Student: The target is a DUF4325 domain-containing protein from Candidatus Rokubacteria bacterium.

Target sequence: MKVIRLRDYGPRMRTAVHAQQVHDQIAQALKASSRVCLDFADIESVGETFLDRSLGALVAWHGATVFRSLVFAHCSPSVAASIGKAFPQAGPIRGASRKKQPQARTALSGC

Starting minibinder: QSEAVRLVERILRDPSGSDEFFSALLAAQQDPEARKVLRDWRDSLGEEERERYRKKFGILFELLEELIQ

Backbone model:
Amino acid sequence: MKVIRLRDYGPRMRTAVHAQQVHDQIAQALKASSRVCLDFADIESVGETFLDRSLGALVAWHGATVFRSLVFAHCSPSVAASIGKAFPQAGPIRGASRKKQPQARTALSGC
Amino acid sequence: QSEAVRLVERILRDPSGSDEFFSALLAAQQDPEARKVLRDWRDSLGEEERERYRKKFGILFELLEELIQ
């Protein structure tokens, strides 16, 4: 089983660069193994951009079945919470109104 | 009972948030007894309840179904 140590990239997984690095490592490891361990030891936080572009992208490409191939090790409660919140928000891209979302700015200003 | 089983049982009694639901999936991933509790819970749901949870948790519910197979 391939182990990907996230702490090798730093204690805070926030950037698209981190997301791309981790995504590529997972994708490559899945070519060689049926199981990949994501080791969150010493990881203080994971950001929405990181989660969306790493795990969200994997699920979008492979579907939920990719979860059978992933082991999430040493997640702190706060990291687990961040991941859980990201998955429901990382649904398929909206096709019906993919570029027609200026109303989101108006909704914020209305309060 | 293991800590994982207790956690899963507590969360499944009232699964209110996606963050707690994912924590239950992680505990079940690491602990076969907790996984059995999760499977028994899913198997106890009626069709209407399953549809409500699919709408509520989206991909997290799909992850649950993959985990317990």

Tutor: All structures and binding outcomes here are computational estimates, and none has been measured.

Student: Is the binder substitution F22Y predicted to be affinity-enhancing, affinity-reducing or affinity-neutral?

Tutor: Affinity-reducing, by a large predicted margin. In the starting design, our reference, F22 sits on helix 2 and nestles among the target's F72, A80, I83, G84 and F87. With tyrosine, no reliable bound arrangement emerges. The added hydroxyl probably lacks room or a hydrogen-bonding partner in this greasy pocket, so F22 stays.

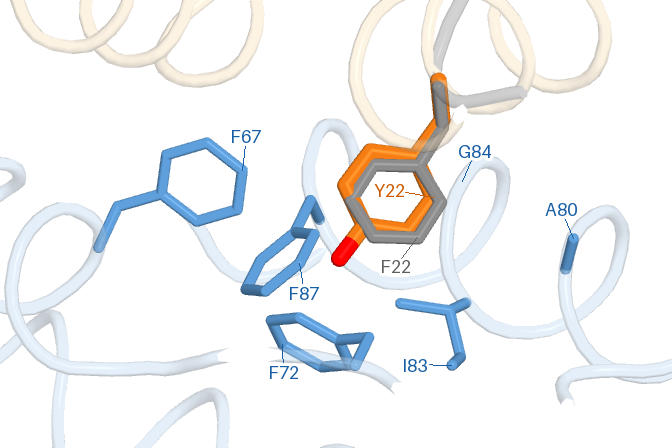
F22Y laid onto the earlier design's pose near target F67, F72, A80, I83, G84 and F87, with the old side chain gray, the new one orange and target residues blue. Dashes in these pictures mark polar contacts in a single prediction; some don't hold up in repeat predictions, and the text doesn't count them.

Student: Good or bad for binding: S18I?

Tutor: Bad, the predictions say. The binder's S18, also on helix 2, only grazes the target's G84 and K85, and the isoleucine design cannot be placed with any certainty. A bulky, branched side chain may crowd that edge of the site. We keep serine.

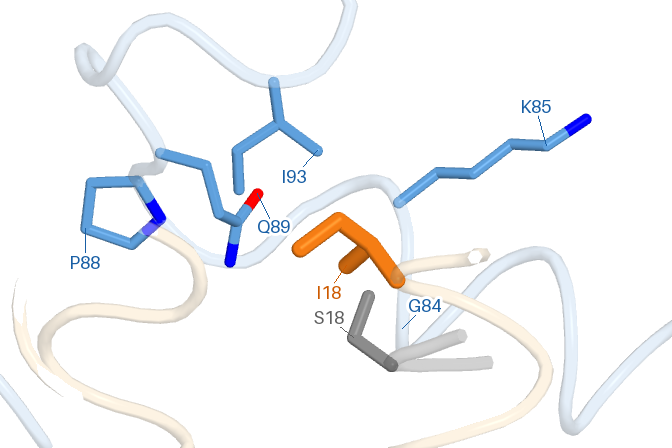
S18I beside target G84, K85, P88, Q89 and I93.

Student: Is the Q69L design a weaker or stronger partner for the target?

Tutor: Apparently neither, as modelled. Q69, the binder's last residue, hydrogen-bonds to the target's R68, whereas leucine simply rests against that arginine. The hydrogen bond seems replaceable, and the reference is unchanged.

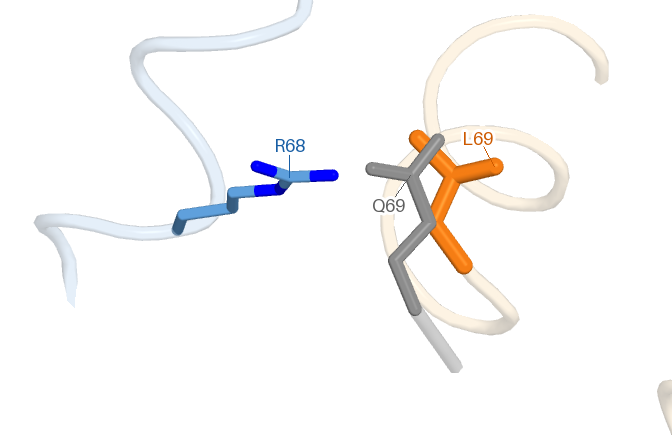
Q69L next to target R68.

Student: True or false: with E62A, the binder no longer binds as well as the reference.

Tutor: False; it is expected to bind about as well. Position 62, on binder helix 5, only brushes the target's A64 as either glutamate or alanine. The binder's I59 also loses its contact with A64, at no evident cost. The carboxylate seems to contribute little, but with nothing gained, E62 remains.

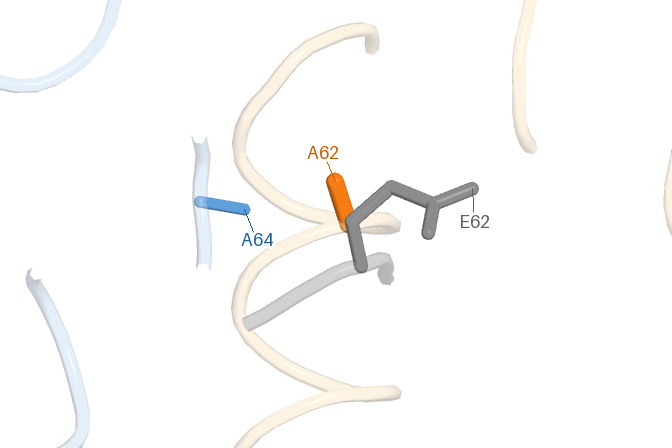
E62A next to target A64.

Student: Which better describes the design with Q29W and I59F: a stronger binder than the reference, or a weaker one?

Tutor: A weaker one, by prediction. On binder helix 2, Q29 hydrogen-bonds to the backbone of the target's L70, a strand residue. On helix 5, I59 lies against the target's V59, A64 and F87. With both aromatics, the binder finds no dependable pose. Losing the hydrogen bond or overfilling the hydrophobic patch could each explain it, but the two cannot be separated, and neither substitution is kept.

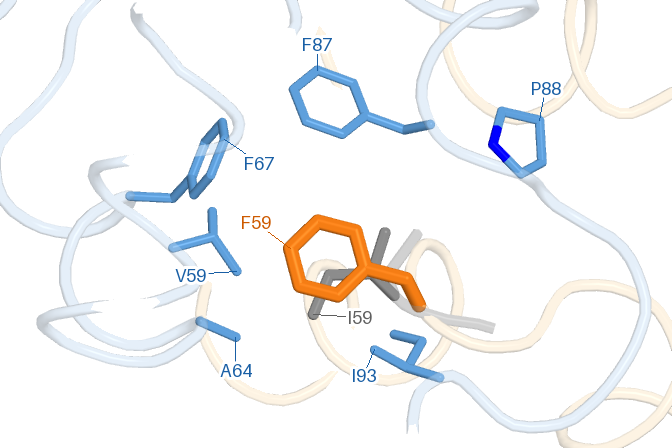
I59F among target V59, A64, F67, F87, P88 and I93.

Student: After F57A, how well does this binder bind?

Tutor: Probably about as well as before, going by the prediction. F57, on binder helix 4, just skims the target's P88, and alanine skims P88 and Q89. The binder's I59 again slips away from target A64. The ring appears to be peripheral to binding, and the reference stands.

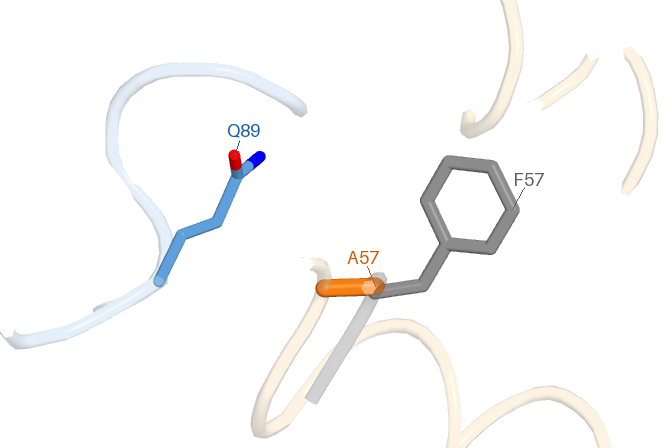
F57A near target Q89.

Student: How would you categorise S18L with Q30Y: affinity-enhancing, reducing or neutral?

Tutor: Affinity-reducing, as computed. Both are on binder helix 2, where S18 lightly touches the target's G84 and K85, and Q30 its V71 and F72. The new design has no trustworthy pose and is dropped. The result echoes S18I and would fit a shortage of room at 18, though the tyrosine could also be responsible.

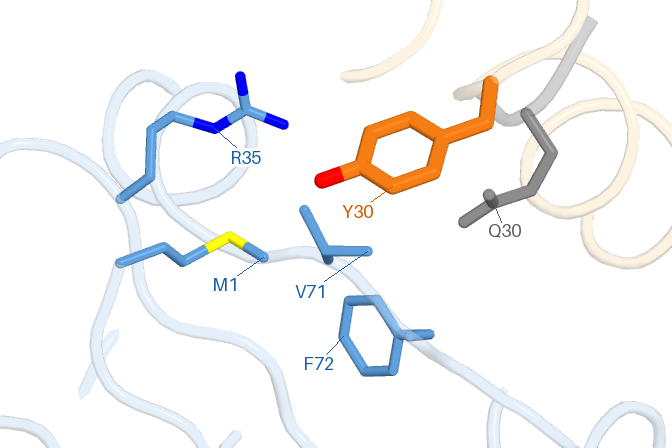
Q30Y laid onto the earlier design's pose, with target M1, R35, V71 and F72.

Student: Are D19E and Q69N together good or bad for binding?

Tutor: Neither good nor bad in the predictions. D19, on binder helix 2, leans on the target's A81, and the longer glutamate reaches K85 as well. At the binder's tail, the shorter asparagine loses the hydrogen bond to target R68 and makes no lasting contact. The effects may cancel, or both may be small. Neither is carried forward.

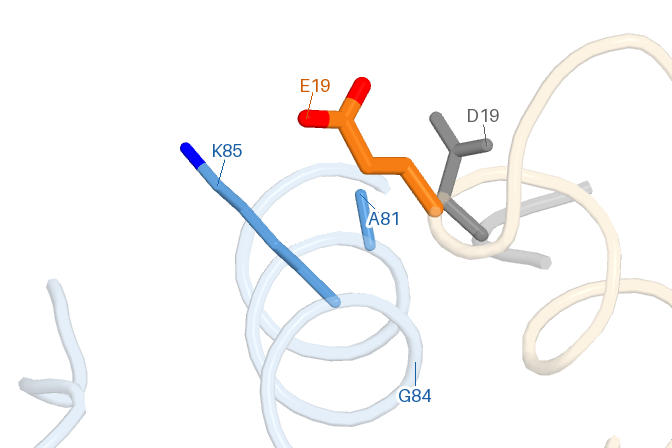
D19E beside target A81, G84 and K85.

Student: Does Q29R make a weaker or stronger partner?

Tutor: Far weaker, it appears from the modelling. Glutamine's hydrogen bond to the target's L70 backbone gives way to a design with no credible pose. A neutral amide can both donate and accept hydrogen bonds, which suits the edge of a strand, whereas arginine is longer, charged and only a donor. That mismatch is a plausible cause, and Q29 stays.

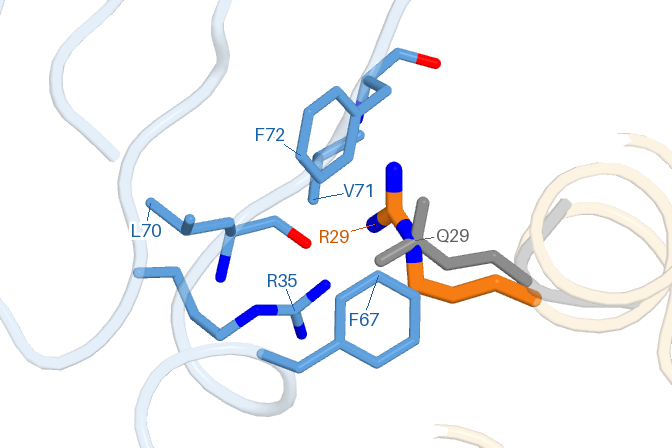
Q29R laid onto the earlier design's pose, with target R35, F67, L70, V71 and F72.

Student: True or false: with L63F and L67M, the binder no longer binds as well as the reference.

Tutor: False; it is predicted to bind better, and becomes the new reference. Both substitutions are on binder helix 5. L63 contacts the target's A64, F67 and F87, while phenylalanine concentrates on F67. The binder's L67 grazes that same ring, and methionine has no consistent target contact. A favorable meeting of aromatic rings is possible, but the contacts alone don't explain the gain, and the credit belongs to the pair.

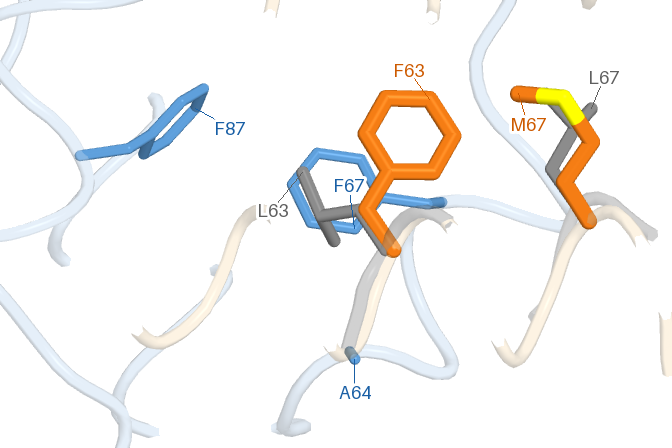
L63F and L67M with target A64, F67 and F87.

Student: Is the F22M design a stronger binder than this reference, or a weaker one?

Tutor: Neither; it is computed to bind equivalently. Methionine retains the contacts with target F72, I83 and G84 but gives up A80. Meanwhile the binder's L26 picks up A80, and its F63 reaches target F72. Taken with F22Y, this suggests the pocket needs a nonpolar side chain that fits, aromatic or not. The reference keeps F22.

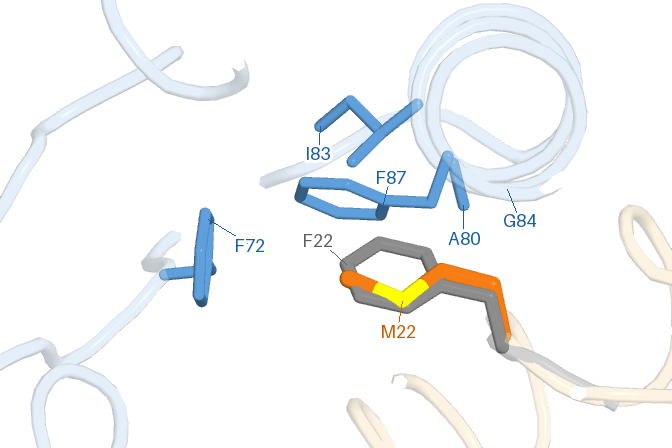
F22M among target F72, A80, I83, G84 and F87.

Student: How well does the binder bind after E66D?

Tutor: Probably less well than before, according to the prediction. E66, on binder helix 5, touches the target's A64 and forms a salt bridge with R68. Aspartate preserves the bridge and lies against R68, but no longer reaches A64. The lost contact may be what costs it, since the charge pairing survives. It is not adopted.

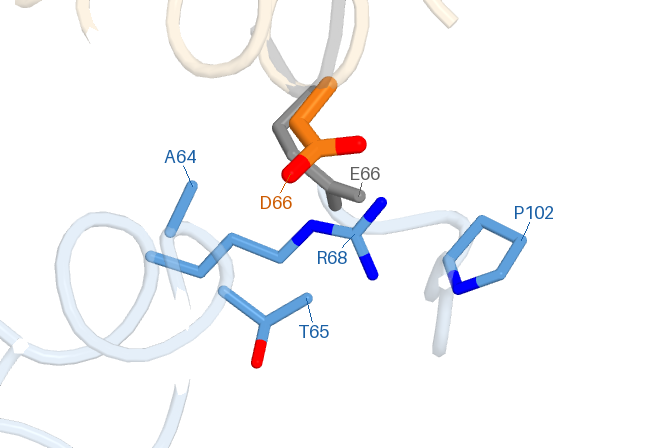
E66D, with the old binder laid onto the new pose, near target A64, T65, R68 and P102.

Student: Which category fits L26I: affinity-enhancing, reducing or neutral?

Tutor: Affinity-enhancing, with a large predicted gain, so this is the new reference. Position 26, on binder helix 2, sits against the target's F72 and C75 both before and after, so the contacts don't account for the difference. Isoleucine branches closer to the backbone than leucine and may fit that hydrophobic surface more snugly.

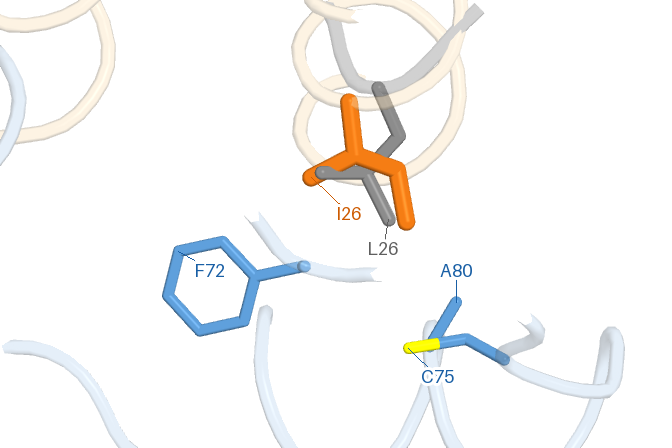
L26I beside target F72, C75 and A80.

Student: Good or bad for binding: F57Y with F63E?

Tutor: Very bad, as modelled. The binder's F57 has no persistent target contact in the reference, while its F63 rests on the target's F67. With both replaced, there is no convincing pose. I suspect the glutamate, which brings a charge to a hydrophobic patch, but neither substitution is isolated. Both are discarded.

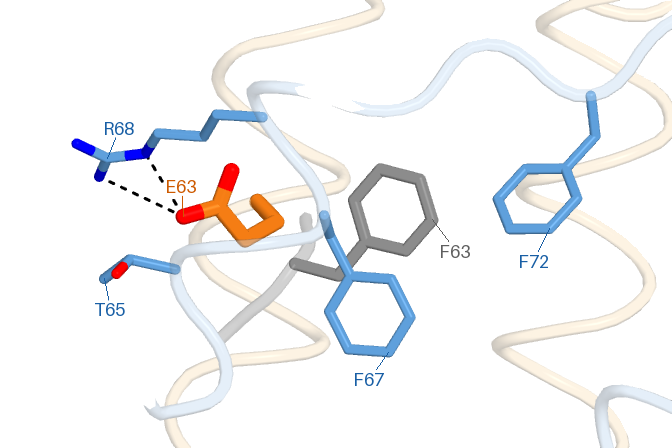
F63E near target T65, F67, R68 and F72.

Student: With I26L and F63M, is the binder a weaker or stronger partner?

Tutor: Weaker, the predictions suggest. Leucine at 26 still meets the target's F72 and C75, and methionine at 63 still meets its F67. Undoing L26I probably costs something, given that substitution's effect alone, and methionine's share is unclear. The reference retains I26 and F63.

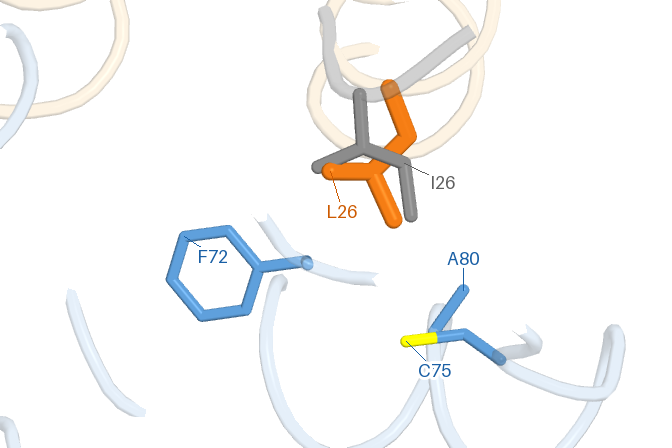
I26L beside target F72, C75 and A80.

Student: True or false: with E66I, the binder no longer binds as well as the reference.

Tutor: False; its predicted binding improves, and E66I is carried forward. In the reference, E66 touches the target's A64 and T65 and pairs with the charge of R68. Isoleucine gives up T65 and the salt bridge, settling against A64 and R68, while the binder's E62 gains contact with A64. Alongside E66D, this suggests that nonpolar contact with the alanine, and perhaps the arginine's hydrocarbon stem, matters more here than charge.

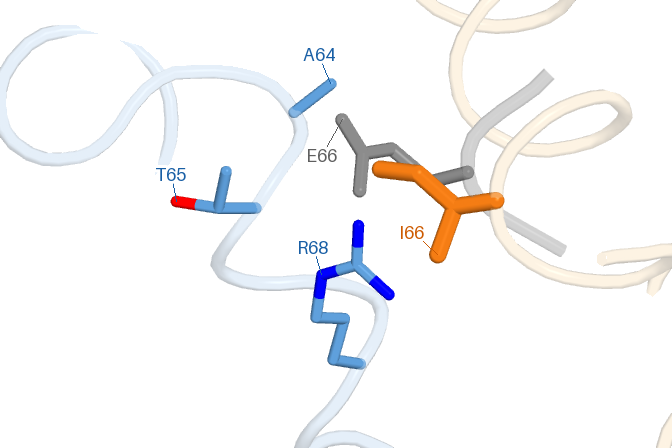
E66I with target A64, T65 and R68.

Student: Which design comes out best overall?

Tutor: That last one, which adds L26I, L63F, E66I and L67M to the starting design. It has a confidently modelled interface and is predicted to bind far better than the start.

Final sequence: QSEAVRLVERILRDPSGSDEFFSALIAAQQDPEARKVLRDWRDSLGEEERERYRKKFGILFEFLEIMIQ

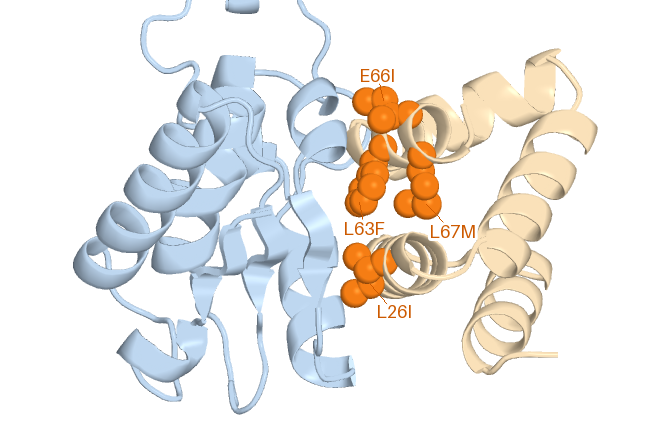
The whole final complex, with the target pale blue, the binder pale orange and side chains that differ from the start as orange spheres.

Student: So what does this target want from a binder?

Tutor: The predictions favor a mostly hydrophobic face built from two helices. On binder helix 2, position 22 wants phenylalanine or methionine for the pocket around the target's F72, I83 and G84. Position 26 prefers isoleucine to leucine against target F72 and C75. At 29 they favor glutamine, which in the final design hydrogen-bonds to the backbone of target L70 and F72.

On binder helix 5, I59 and L60 cover the target's F87, and F63, introduced together with M67, meets target F67 and F72. At 66, isoleucine against target A64 and R68 is favored over either acidic residue. Binder positions 57, 62 and 69 look tolerant of the replacements tried singly.

The predictions argue against tyrosine at 22, arginine at 29, isoleucine at 18 and aspartate at 66. Large aromatics at 29, 30 or 59 and a charge at 63 also deserve caution, though that evidence comes only from paired substitutions.